# Editing a minibinder against a DUF952 domain protein

The target was a DUF952 domain-containing protein from Bacillota, possibly a single domain of it. The binder had 91 residues, forming three helices and a long loop. Nothing described here was made or tested in a laboratory, and all structures and binding effects were computed.

Target sequence: MLILHCIKEKLYEEMREDRYFGKVLLKNNPFIHCSSIEYFWRVSPHFDNEKEKLVLLVIDTDNLDVPVKWEDLEGCGREYPHIYGLVKMEAIKNVLPYLKKEDGTWIKNEELKHIADK

Starting binder: SVEEQWARIRRLQRRVRELRAQIAAARGRDPERVARLEAELRRVRRERRRVYLLLPGPNIYYGGPDDDATEEERREYEELLRERRRRARRQ

The target's site included a stretch from N28 to S35, helical residues R42, V43 and H46, and a loop from D72 to R78. Each candidate was compared with the reference, the best design up to that point.

## R45L + D67E

In the binder, R45 (helix 2) hydrogen-bonded to the backbone of target G75, and loop residue D67 formed salt bridges with target R42 and R78. Once R45L + D67E was introduced, the binder was predicted to be much weaker, with no reliable pose. Leucine's side chain cannot hydrogen-bond and glutamate reaches further than aspartate, so either edit could have been responsible.

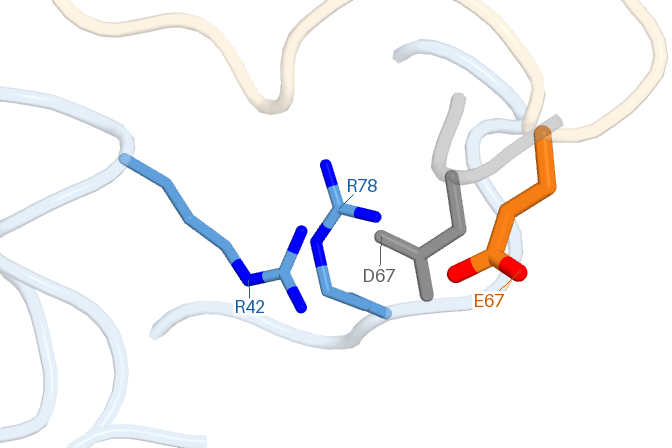
D67E beside target R42 and R78, with the old side chain gray, the new one orange and target residues blue, as in all close-ups. In every panel, a dashed line is a polar contact in that particular model; some don't hold up in repeat predictions, and the text doesn't count them.

## R49K + L81M

Binder R49 (helix 2) paired with target E74, and L81 (helix 3) rested against target H46. With R49K + L81M, predicted affinity stayed about where it was. K49 kept the salt bridge and M81 the packing, consistent with conservative replacements. Neither was retained.

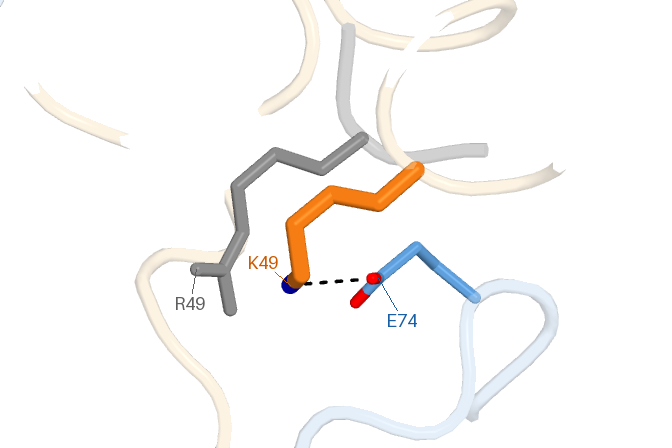
R49K beside target E74.

## R10F

Binder R10 (helix 1) had no lasting target contact. In the R10F variant, the modelled association was stronger than in the reference. F10 packed against target P30 and Y84, probably burying nonpolar surface that arginine had left unused. This candidate became the reference.

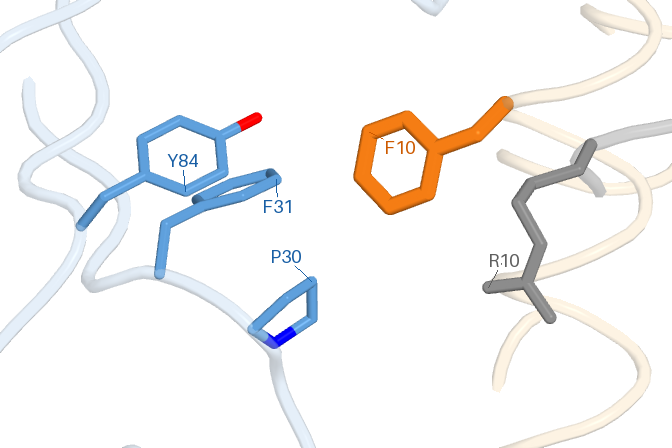
R10F with target P30, F31 and Y84.

## R49E + G63D

Binder R49 now hydrogen-bonded to the backbone of target E74 and G75, while the backbone of loop residue G63 bonded to target E74 and R78. For R49E + G63D, binding was expected to decrease sharply, and no trustworthy pose emerged. Both edits added negative charge near E74, making repulsion a plausible cause.

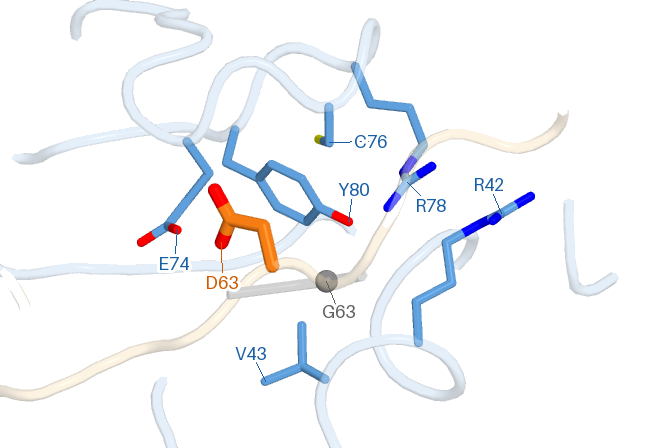
G63D among target R42, V43, E74, C76, R78 and Y80.

## V16S + N59D

Binder V16 (helix 1) made no steady contact; loop residue N59 touched target L25 and bonded through its backbone to target H33. Once V16S + N59D was introduced, the binder was predicted to be tighter. S16 remained uninvolved and D59 kept only the L25 contact, so the edited residues' contacts did not explain the gain. Both edits were carried forward.

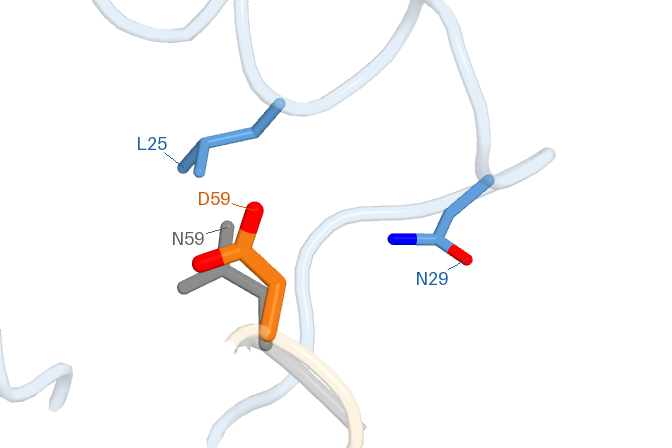
N59D near target L25 and N29.

## E47Q + Y62I

Binder E47 (helix 2) lacked a stable contact, while loop residue Y62 now packed against and hydrogen-bonded to target H46. With E47Q + Y62I, predicted affinity rose. Q47 stayed off the interface and I62 only grazed target R42, V43 and E74. However, binder G64 gained a backbone bond to E74, and binder D66 a salt bridge with target R78. The loop may have settled more favorably, though neither edit could be credited alone. Both entered the reference.

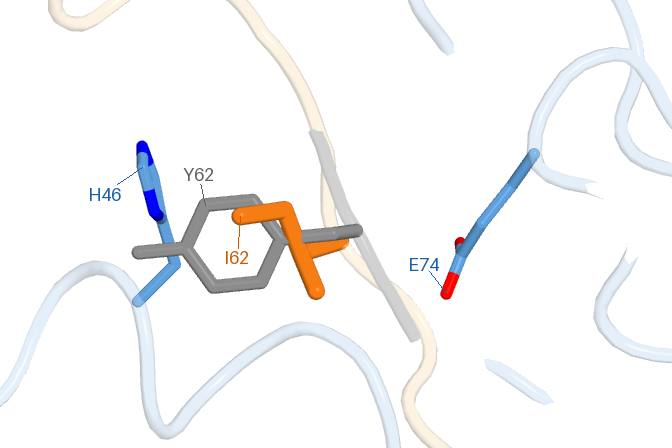
Y62I near target H46 and E74.

## I9A

Binder I9 (helix 1) lay against target L73. In the I9A variant, the modelled association was far weaker than in the reference. Alanine scarcely reached L73, and binder R48 lost its bond to that residue's backbone. The larger aliphatic side chain probably helped seat the target loop.

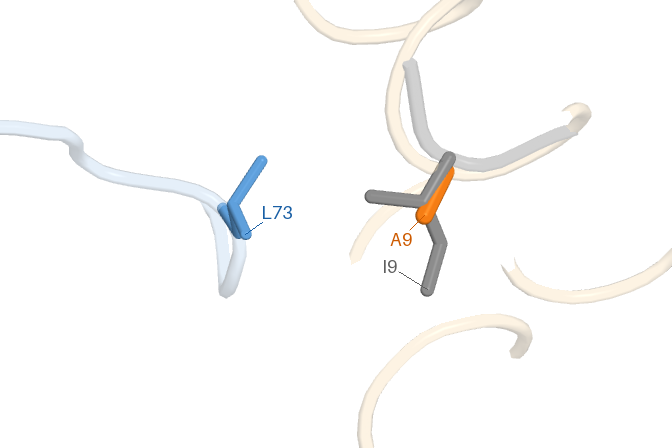
I9A beside target L73.

## Y52F + G64T

Binder Y52 (helix 2) contacted target H33, L73 and E74, and the G64 backbone bonded to target E74 and R78. For Y52F + G64T, binding was expected to decrease greatly. F52 lost H33, while T64 exchanged E74 for bonds to target R42. A branched residue may have distorted a turn suited to glycine, although the missing tyrosine hydroxyl could also have mattered.

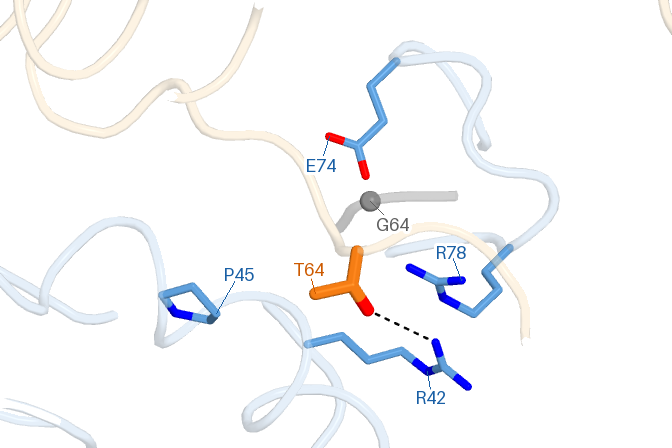
G64T with target R42, P45, E74 and R78.

## W6F + R45K

Binder W6 (helix 1) hydrogen-bonded to target N29 and covered P30, F31 and H33; binder R45 touched and bonded to target G75. Once W6F + R45K was introduced, the binder was predicted to be weaker. F6 packed against N29, P30 and F31 without the hydrogen bond, and K45 hardly met G75. Losing either the indole NH or arginine's reach could have accounted for this.

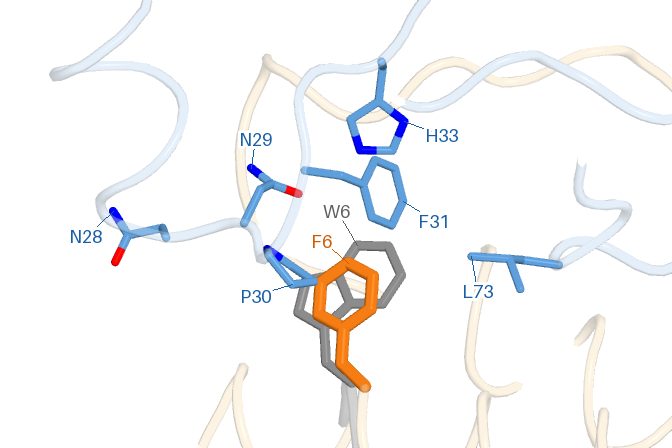
W6F with target N28, N29, P30, F31, H33 and L73.

## Y52F + D67K

Binder Y52 lay against target H33, L73 and E74, and binder D67 paired with target R42. With Y52F + D67K, predicted affinity fell steeply. F52 preserved the packing, whereas K67 held no contact. Reversing the charge opposite an arginine was the likelier cause, but Y52F was never tested alone.

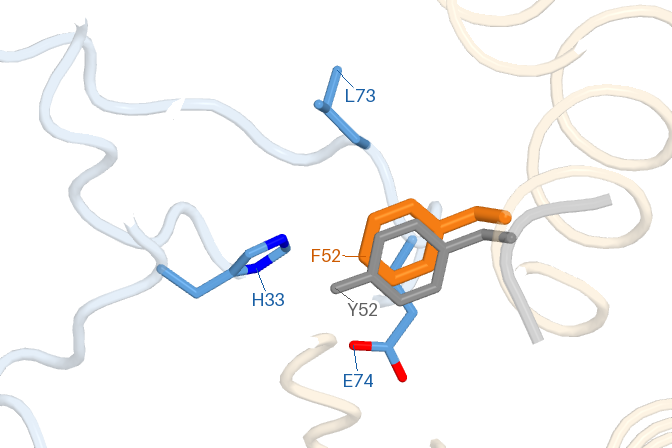
Y52F against target H33, L73 and E74.

## G64Y + P65V

In the binder loop, G64 made backbone bonds to target E74 and R78, and P65 brushed target R42 and R78. In the G64Y + P65V variant, the modelled association was much weaker than in the reference. Y64 packed against target V43, E74 and Y80 and bonded to R78, while V65 lost contact. Replacing glycine and proline probably reshaped the turn at a cost the new packing could not repay.

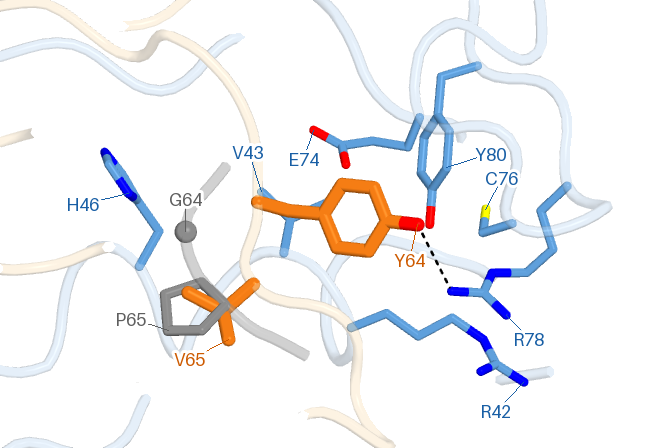
G64Y + P65V, with the old binder laid onto the new pose, near target R42, V43, H46, E74, C76, R78 and Y80.

## W6F + I62A

Binder W6 engaged target N29, P30, F31 and H33, whereas binder I62 only skimmed the target. For W6F + I62A, binding was expected to decrease substantially. F6 kept just P30 and F31, both of which binder F10 lost, and A62 remained marginal. The smaller ring may have loosened helix 1, though I62A could have contributed.

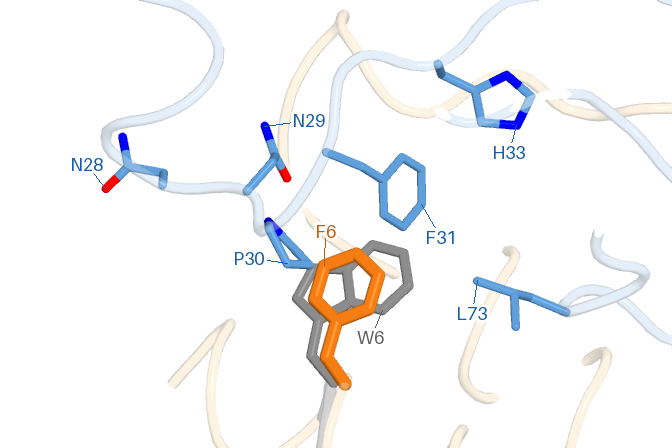
W6F beside target N28, N29, P30, F31, H33 and L73.

## F10R + Y61W

Binder F10 now touched target P30, F31 and L73. Binder loop residue Y61 hydrogen-bonded to target H5, C6 and H33 and packed among H33, C34, V43 and F47. Once F10R + Y61W was introduced, the binder was predicted to be weaker. R10 traded P30 and F31 for polar bonds to target E71 and Y84; W61 packed more widely but lost the hydrogen bonds. Reversing the earlier R10F gain may have been enough, leaving tryptophan's effect uncertain.

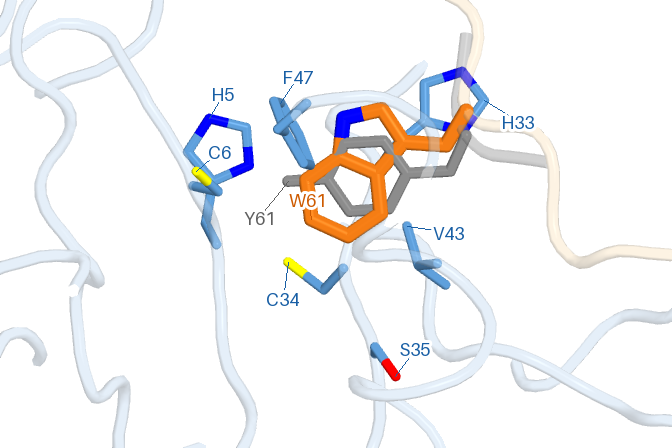
Y61W among target H5, C6, H33, C34, S35, V43 and F47.

## W6K + Y52H

Binder W6 covered target P30 and F31, binder Y52 lay on target L73 and E74, and both touched target H33. With W6K + Y52H, predicted affinity fell drastically, and the binder could not be placed with confidence. Exchanging large aromatics for more polar residues probably removed important packing.

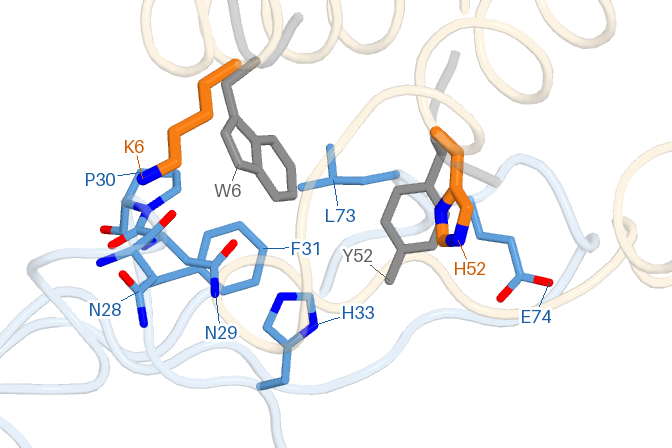
W6K + Y52H laid onto the earlier design's pose, with target N28, N29, P30, F31, H33, L73 and E74.

## R48H + R49N

On helix 2, binder R48 bonded to the backbone of target D72 and L73, and binder R49 to that of target G75 while touching E74. In the R48H + R49N variant, the modelled association was far weaker than in the reference, with no dependable pose. The shorter, largely uncharged residues presumably could not hold this acidic loop.

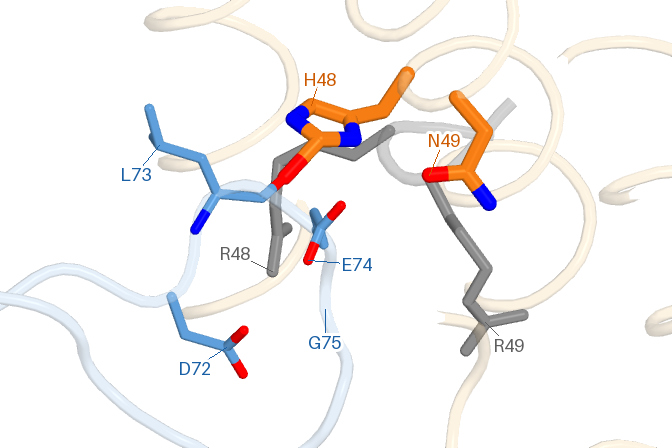
R48H + R49N facing target D72, L73, E74 and G75.

## F10V + D66E

Binder F10 packed against target P30, F31 and L73, and loop residue D66 paired with target R78. For F10V + D66E, binding was expected to decrease markedly. V10 made no steady contact, and E66 touched target C76 in place of the salt bridge. Valine was probably too short, and glutamate may have been poorly positioned.

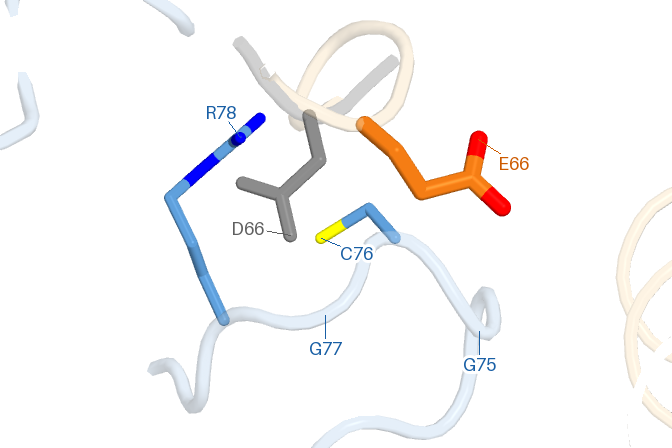
D66E near target G75, C76, G77 and R78.

## R45Q

Binder R45 rested on target G75 and bonded to its backbone. Once R45Q was introduced, the binder was predicted to be weaker. Q45 made only glancing contact with target D72 and G75. Like lysine earlier, glutamine did not keep the bond, suggesting a need for arginine's long reach and guanidinium group.

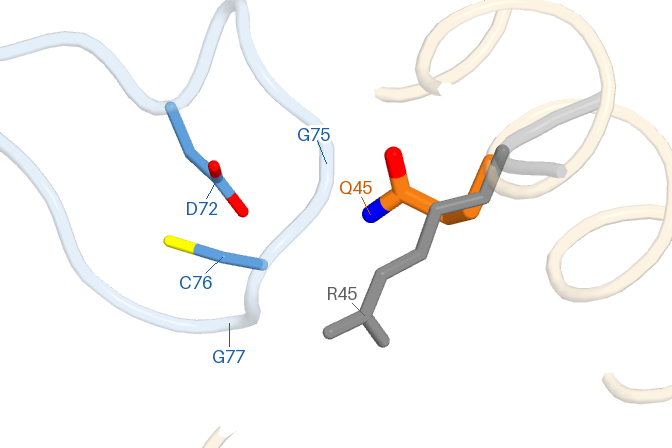
R45Q near target D72, G75, C76 and G77.

## Y77K

Binder Y77 (helix 3) packed against and hydrogen-bonded to target E74. With Y77K, predicted affinity fell. K77 formed a salt bridge with E74, but binder G64 lost its backbone bonds to target E74 and R78. The ring may have supported an arrangement that opposite charge alone could not.

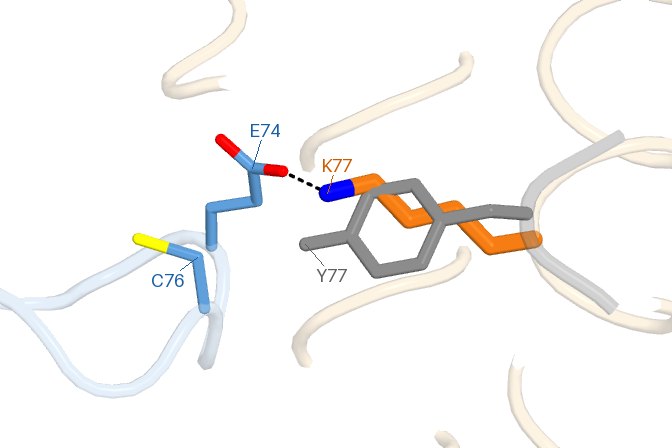
Y77K near target E74 and C76.

## What the predictions favor

The best design carried R10F, V16S, N59D, E47Q and Y62I. It was predicted to bind far better than the starting binder, with a confidently modelled interface.

Final binder: SVEEQWARIFRLQRRSRELRAQIAAARGRDPERVARLEAELRRVRRQRRRVYLLLPGPDIYIGGPDDDATEEERREYEELLRERRRRARRQ

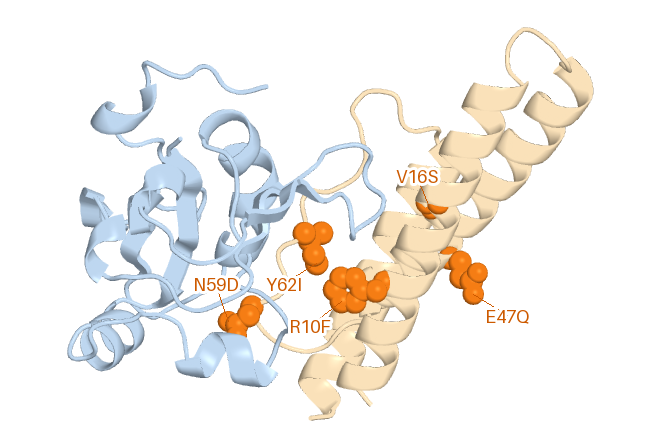
The final complex, with the target pale blue, the binder pale orange and the changed side chains as orange spheres.

The predictions favored large aromatics at binder positions 6 and 10 over target P30 and F31, and a bulky aliphatic residue at 9 against target L73. Target D72 to G75 suited long, basic side chains at binder 45, 48 and 49, preferably arginine, although lysine was tolerated at 49. Tyrosines at binder 52 and 77 packed against target E74, and binder Y61 combined packing and hydrogen bonding around target H33. The binder loop fared best with glycines at 63 and 64, and aspartates at 66 and 67 facing target R78 and R42.

Single edits supported the preferences at 9, 10, 45 and 77; the rest relied on paired edits and contacts. The predictions argued against shrinking the hydrophobic anchors, crowding the glycine turn, and placing acids near target E74 or bases opposite target R42.